# Substitutions in a minibinder against DarP

The target was the dual-action ribosomal maturation protein DarP from Oceanospirillales.

Target sequence: MRKNQEPFIDEEQDDEIILISKSSLKRDAQEIKALGEQLANLSPAQLEKFPLEGRIIDALRDIRRITSFNARKRQFGFIGKLMMDQDIDAIRHQLAMMDPSSEEYTRHFYQLERWRDRMLGEESNAAVTEFLEAHPATDVQKLRQMIRNTLKEKNEEKRSSLNKKLFRYLREMTEE

Starting binder sequence: MSESAERLRDLLRDNPGLRFAVHILARYGSYFDDDEEMQTLAEAVESQLRKVAESRGLSFEDLRADFVAYVKEVQQ

The two are predicted to dock like this:
Amino acid sequence: MRKNQEPFIDEEQDDEIILISKSSLKRDAQEIKALGEQLANLSPAQLEKFPLEGRIIDALRDIRRITSFNARKRQFGFIGKLMMDQDIDAIRHQLAMMDPSSEEYTRHFYQLERWRDRMLGEESNAAVTEFLEAHPATDVQKLRQMIRNTLKEKNEEKRSSLNKKLFRYLREMTEE
Amino acid sequence: MSESAERLRDLLRDNPGLRFAVHILARYGSYFDDDEEMQTLAEAVESQLRKVAESRGLSFEDLRADFVAYVKEVQQ
């Protein structure tokens, strides 16, 4: 077989290109199908966090009512087709953010801890400002009150509890 | 890191997903707002650690002790 032989041709180059293209297309379809199946296992509240069209959310919700193997297979095929037009990377990212076994989930918790620590330290005003810019739905009055309450508390157990409540509030705002 | 904590990490080297989940439970388990979320994670980690123990011919109780040591270190 020689570098410019096709076939199958100058197969070394044409086959490589064709192989990569065919393999990539097959893998993408399988990945999208797997994502649809993962999404079907989520609760309606969890699904609301995803960047999904309402039609897809409705189809995922309906799968709970389908018990026939063939009907379920058809429904997943339909969901897969609808998902081909979605932002798959954004969906994968959101799934990873919900999966404790993923590196993304762990990194997210480290980031929350970092934000909380900055808000409780010398960089408080800058950290609050940066957080509000990234998460505009945050109630700044509530956030500043939680920070003040934590800093004022002298009892170690109560301060630890307030510290955790602040962490959980930041998590809520970033995962919305 | 103690020898027990290091042993657990090394045992899970070939299972990075379980290692991440073990770390989350150990470091942030008390931070979960929903007890059901924490319980679900704890049950999943325990189930996987039992499978690891079985596959390696190890005592699950020894792995559990290693996990407890790990928790104490990461919660410092």

All structures and binding effects described here were computed rather than measured.

## Trial 1: F20L

In the starting design, the first baseline, F20 of binder helix 2 lay against target S101, S102, E103 and T106. Replacing it with leucine was predicted to impair binding severely. L20 reached the same residues, so the difference may lie in shape: a branched side chain could cover this patch less well than a flat one.

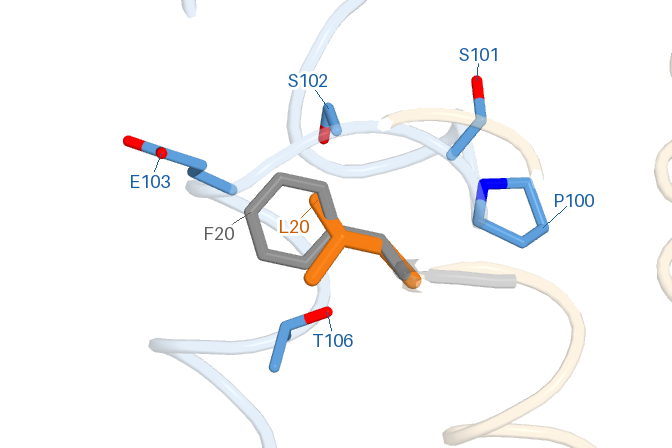
F20L beside target P100, S101, S102, E103 and T106, with the old side chain gray, the new one orange and target residues blue. The close-ups each come from a single predicted structure, whose polar contacts are dashed; the description keeps to bonds found in a majority of the models.

## Trial 2: Y28R

Y28, also in binder helix 2, contacted target F109, Y110 and F167 and hydrogen-bonded to E113. Arginine here was predicted to destabilize the complex greatly, and the variant could not be placed reliably on the target. Although arginine can pair with glutamate, it was probably a poor substitute for a ring among these aromatic neighbours.

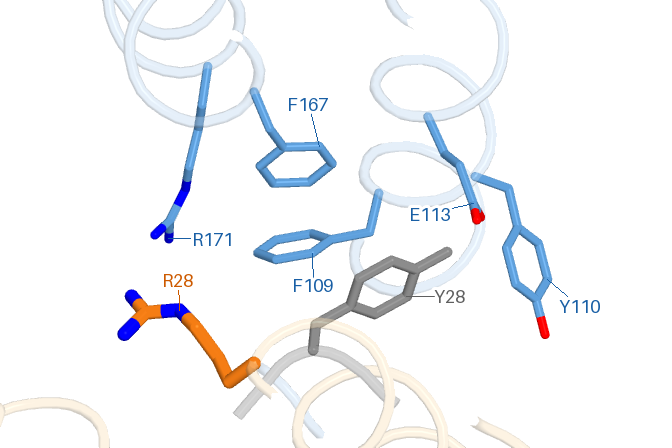
Y28R laid onto the baseline pose, with target F109, Y110, E113, F167 and R171.

## Trial 3: T40R

T40, in binder helix 3, had no persistent contact with the target. Substituting arginine was expected to enhance affinity, and this variant became the baseline. R40 only grazed target Q46. Its length may have brought a polar group within reach of the target, but so faint a contact explains little.

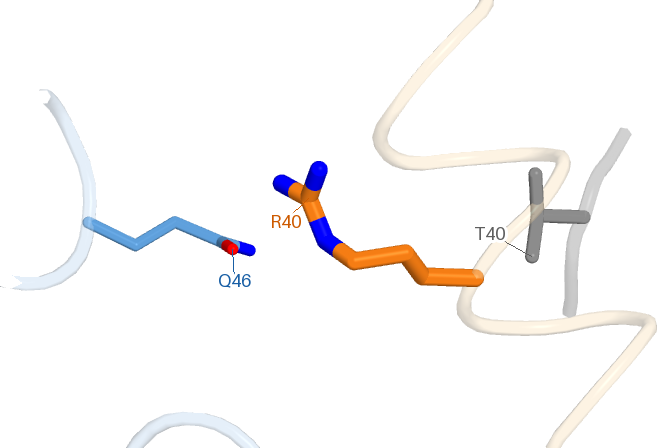
T40R near target Q46.

## Trial 4: F20R/F32V

This trial changed both F20, on the target's S101–T106 patch, and F32, a binder loop residue resting against target F109. The pair was predicted to impair binding, and the baseline was kept.

R20 retained the old contacts and hydrogen-bonded to the backbone of S101, while V32 still met F109. Binder S30 and R40 gained hydrogen bonds involving target R168 and M98, respectively, but binder A21 lost its backbone bond to target P100. The smaller valine may have covered F109 poorly, though this trial alone could not separate the substitutions.

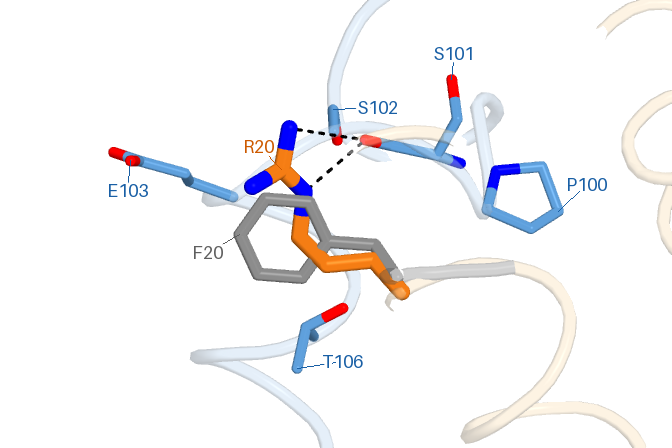
F20R with target P100, S101, S102, E103 and T106.

## Trial 5: F20W/E37P

Tryptophan replaced F20 against the target's S101–T106 patch, and proline replaced E37, which formed a salt bridge from binder helix 3 to target R171. A large reduction in affinity was expected, and no dependable binding arrangement emerged. The bigger ring may have been crowded, or proline may have disturbed the helix while removing the charge pair.

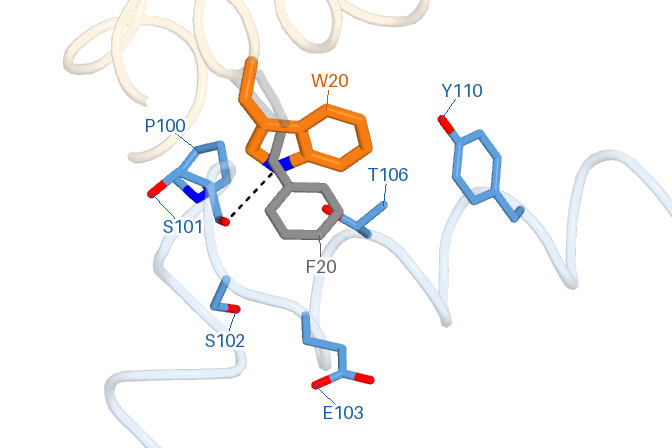
F20W with target P100, S101, S102, E103, T106 and Y110.

## Trial 6: Y28E/D33N

Binder Y28 sat among the target's aromatic residues and bonded to E113, while D33, in the binder loop, formed a salt bridge with target R168. Changing them to glutamate and asparagine was predicted to destabilize the complex substantially.

The binder shifted, with F20 leaving target S101–E103 for Y105, F109 and Y110. E28 made no lasting contact, and N33 touched R168 without a salt bridge. Repulsion between E28 and target E113 may have compounded the loss of the ring and the charge pair.

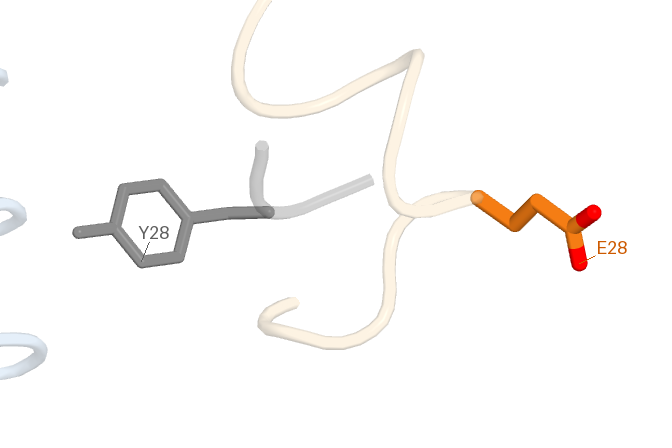
Y28E with the old binder laid onto the new pose, where no target residue is close enough to be drawn.

## Trial 7: D33S

Here the binder's D33, the salt-bridge partner of target R168, was changed alone, to serine. This was expected to reduce affinity. S33 still touched R168, but a short, neutral side chain could not form the salt bridge, which probably contributed to the decline.

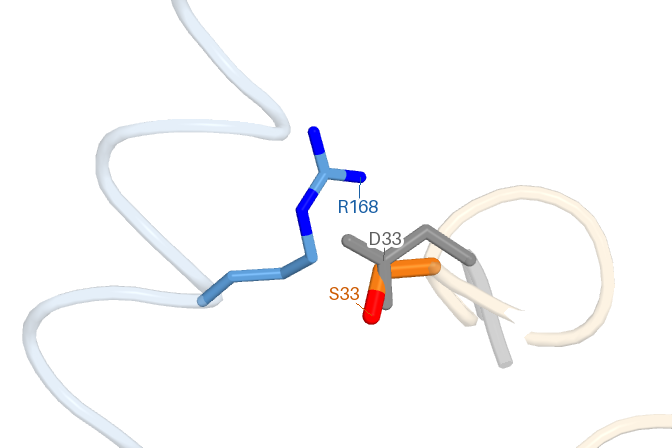
D33S beside target R168.

## Trial 8: H23E

H23, in binder helix 2, leaned against target Y110 and hydrogen-bonded to it. With glutamate in its place, binding was predicted to be impaired. E23 preserved the hydrogen bond but lost the packing, while binder R27 came into contact with Y110. In this setting, the histidine ring may have offered the tyrosine a better surface.

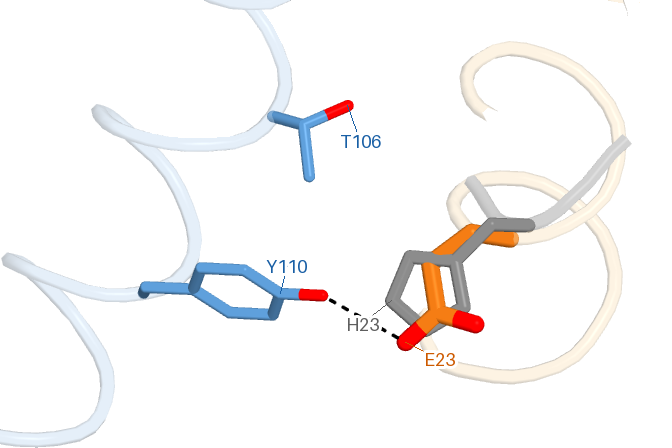
H23E with target T106 and Y110.

## Trial 9: F32H

Histidine replaced F32, the binder loop residue lying against target F109. The substitution was predicted to destabilize the complex severely, leaving the binder's position uncertain. Histidine is aromatic but smaller and more polar, which suggests that this site needed a substantial hydrophobic surface.

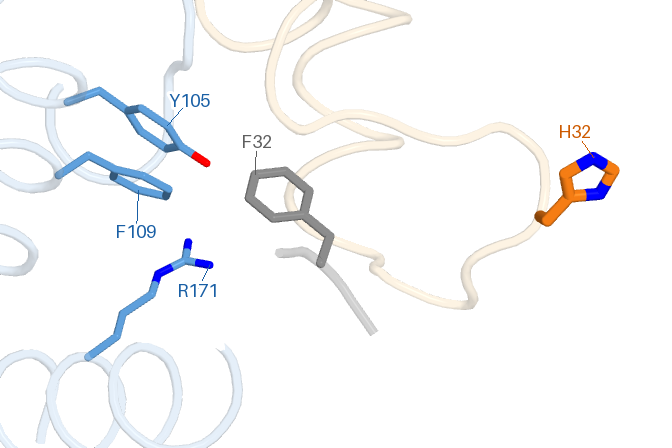
F32H laid onto the baseline pose, with target Y105, F109 and R171.

## Trial 10: A21I/E37L

A21, in binder helix 2, touched target S101 and made a backbone-to-backbone hydrogen bond with P100; binder E37 paired with target R171. Introducing isoleucine and leucine was expected to reduce affinity sharply, and modelling yielded no trustworthy complex. Isoleucine may have been too bulky where the backbones met, and leucine could not form the salt bridge. Either could have been responsible.

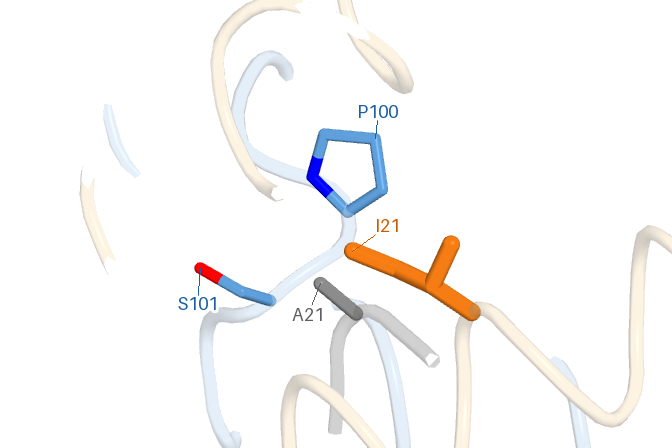
A21I with target P100 and S101.

## Trial 11: F20R

Arginine was next tested alone in place of binder F20, which covered target S101, S102, E103 and T106. Predicted binding was essentially unchanged, so the baseline stayed.

R20 lost T106 but hydrogen-bonded to the backbone of S101. Elsewhere, binder A21 traded its backbone bond for packing against target P100, and binder F32 gained contacts with target F167 and R168. Arginine's flat, hydrogen-bonding tip may have compensated for the ring. This result pointed to F32V as the likelier liability in trial 4.

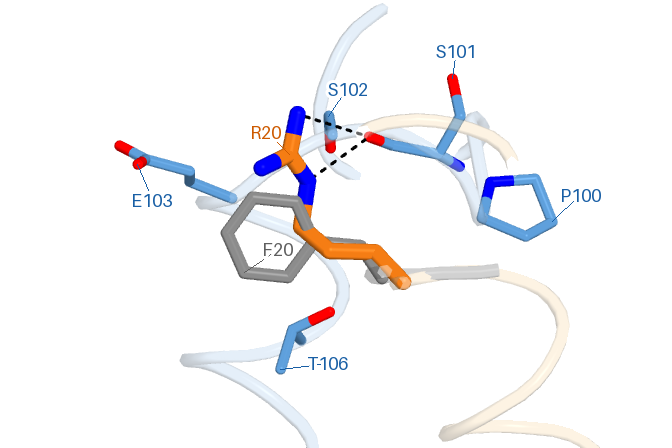
F20R against target P100, S101, S102, E103 and T106.

## Trial 12: S30A/F32P

S30, in binder helix 2, hydrogen-bonded to target K164, and binder F32 contacted target F109. Their replacement by alanine and proline was predicted to impair binding greatly, and no well-defined complex was obtained. Alanine removed the bonding hydroxyl, while proline removed the aromatic ring and constrained the loop. The sensitivity of position 32 made proline a plausible cause, without clearing S30A.

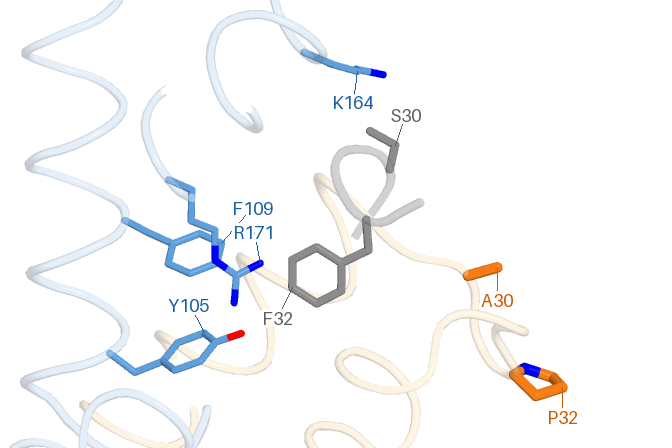
S30A/F32P laid onto the baseline pose, with target Y105, F109, K164 and R171.

## Trial 13: G17A/F20M

G17, in binder helix 2, only brushed target S101, next to the patch covered by binder F20. For the alanine and methionine pair, a marked destabilization of the complex was predicted.

A17 remained marginal, M20 contacted S101 and E103 but lost S102 and T106, and binder A21 lost its backbone bond to target P100. Like leucine, methionine may have lacked a suitably flat surface, although G17A could also have contributed.

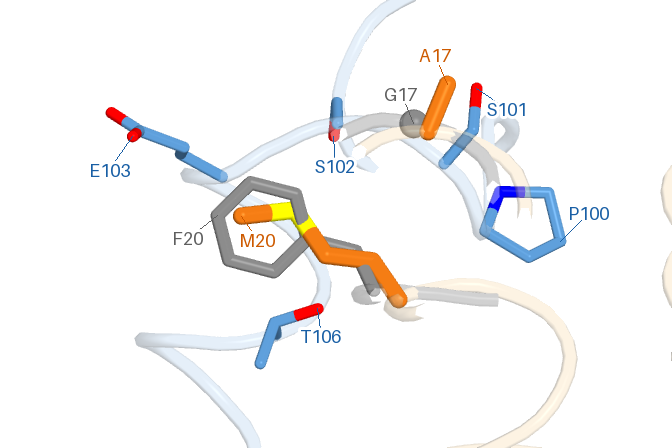
G17A/F20M with target P100, S101, S102, E103 and T106.

## Trial 14: Y28D/E37L

Aspartate replaced binder Y28, which touched target F109, Y110, E113 and F167, and leucine replaced binder E37, the partner of target R171. Affinity was expected to fall steeply, and the binder found no convincing placement. A short acid among aromatic rings and near E113 was probably unfavorable, but the missing salt bridge could have mattered too.

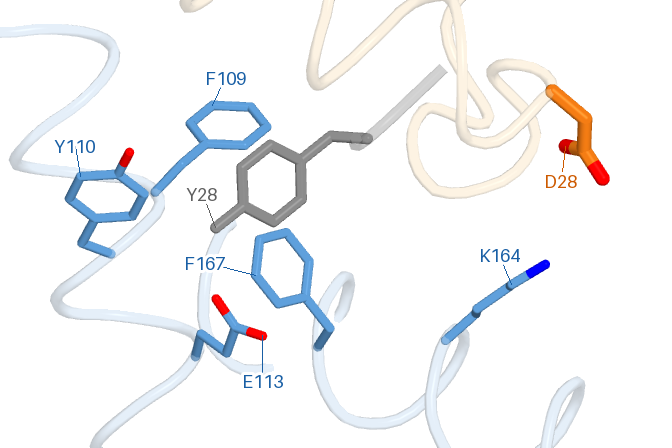
Y28D laid onto the baseline pose, with target F109, Y110, E113, K164 and F167.

## Trial 15: D33N/R40L

This trial altered binder D33, paired with target R168, and binder R40, which skimmed target Q46. Together, asparagine and leucine were predicted to impair binding severely.

Neither new residue held a consistent target contact. Binder F32 gained target F167, but binder A21 lost its bond to P100 and binder Y28 lost contact with Y110. Giving up both the salt bridge and the favorable arginine may have loosened the wider interface.

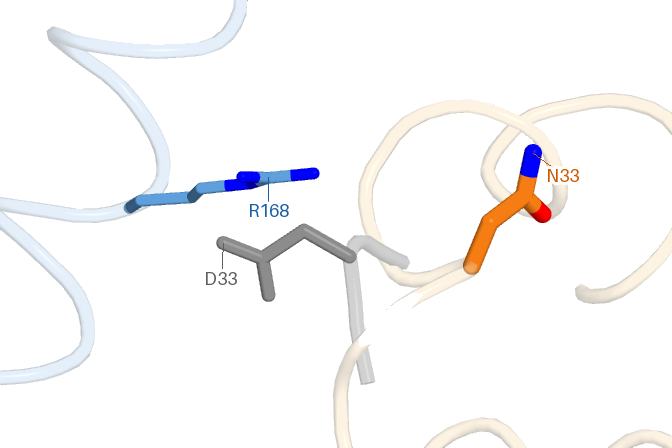
D33N near target R168.

## Trial 16: F20Y/D33T

Tyrosine replaced binder F20 on the target's S101–T106 patch, and threonine replaced binder D33 opposite target R168. The complex was predicted to be about as stable as the baseline, which was retained.

Y20 kept the phenylalanine's contacts, consistent with its similar ring. T33 touched R168 without a salt bridge, so that charge pair was not indispensable. Threonine may have fitted better than serine, or tyrosine may have offset a loss.

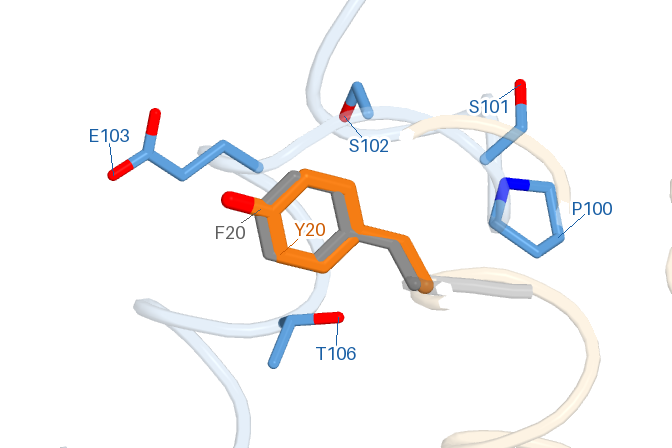
F20Y with target P100, S101, S102, E103 and T106.

## Trial 17: H23E/Y28W

Binder H23 bonded to target Y110, while binder Y28 contacted target F109, Y110, E113 and F167. Changing them to glutamate and tryptophan was predicted to improve binding, and the pair entered the baseline alongside R40.

W28 kept the tyrosine's contacts, including a hydrogen bond to E113. E23 both bonded to and lay against Y110, which binder R27 also touched. Because H23E alone had been unfavorable, the gain probably depended on tryptophan, whose larger ring may have filled the aromatic site better. Y28W was not tested alone, so the two may have cooperated.

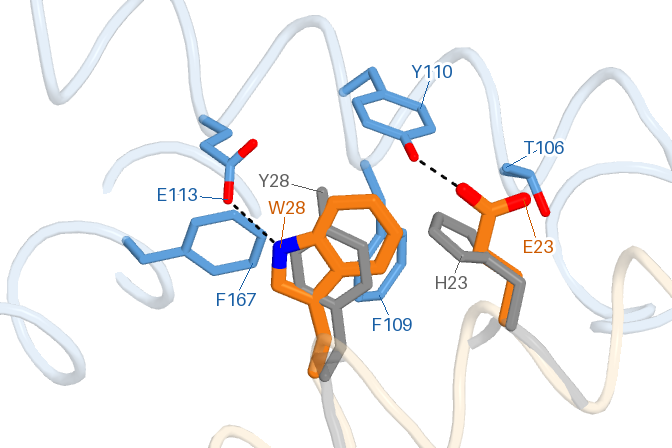
H23E/Y28W with target T106, F109, Y110, E113 and F167.

## Trial 18: F20R/A42E

On the new baseline, arginine replaced F20 at the target's S101–T106 patch, and glutamate replaced A42, a binder helix 3 residue with no regular target contact. The combination was expected to reduce affinity and was not kept.

R20 maintained the old contacts and bonded to the backbone of S101, while E42 did not engage the target. The contacts did not explain the decline. F20R had been neutral on the earlier baseline, so A42E or the changed background may have been responsible.

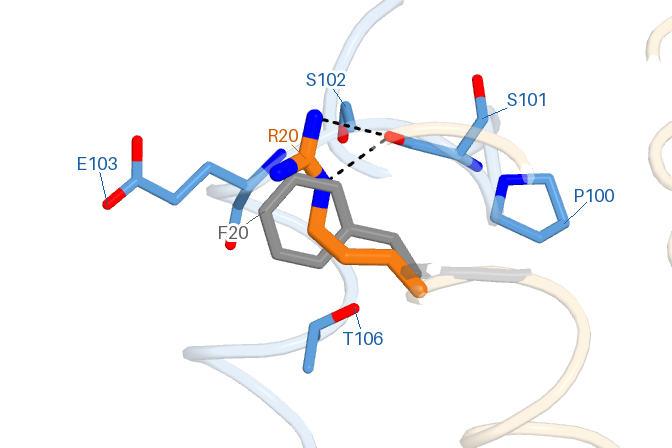
F20R alongside target P100, S101, S102, E103 and T106.

## What the predictions favored for DarP

The best design came from trial 17 and carried H23E/Y28W/T40R. It was predicted to improve binding over the starting design, with a confidently modelled interface.

Final binder sequence: MSESAERLRDLLRDNPGLRFAVEILARWGSYFDDDEEMQRLAEAVESQLRKVAESRGLSFEDLRADFVAYVKEVQQ

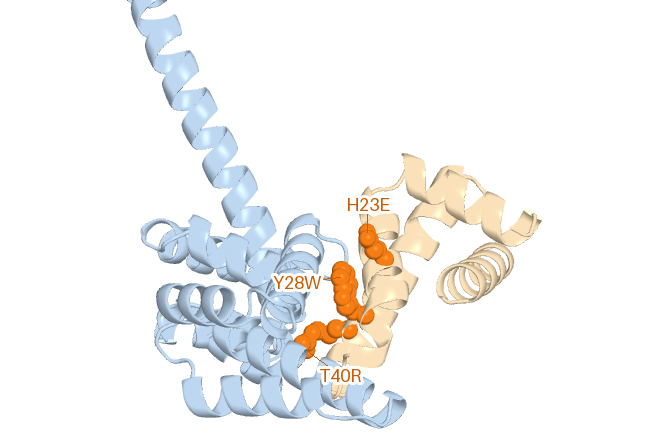
The final complex, with the target pale blue, the binder pale orange and the side chains changed by H23E/Y28W/T40R as orange spheres.

The predictions favored an aromatic core: a large, hydrogen-bonding ring at binder position 28 among target F109, Y110, E113 and F167, and phenylalanine at 32 against F109. Position 20 suited phenylalanine over the target's S101–T106 patch, with tyrosine or arginine tolerated in some backgrounds. Binder I24, R27 and Y31 also lined the interface but were never varied.

Around this core, the favored design kept a small residue at 21 beside target P100, serine at 30 for K164, and acids at 33 and 37 for R168 and R171, although 21, 30 and 37 were only changed in pairs. Arginine was preferred at 40, and glutamate at 23 was favorable only alongside W28.

The predictions argued against charged residues at 28, smaller or more polar residues at 32, and leucine or possibly methionine at 20. Both variants that introduced proline also fared very poorly, though each carried a second substitution.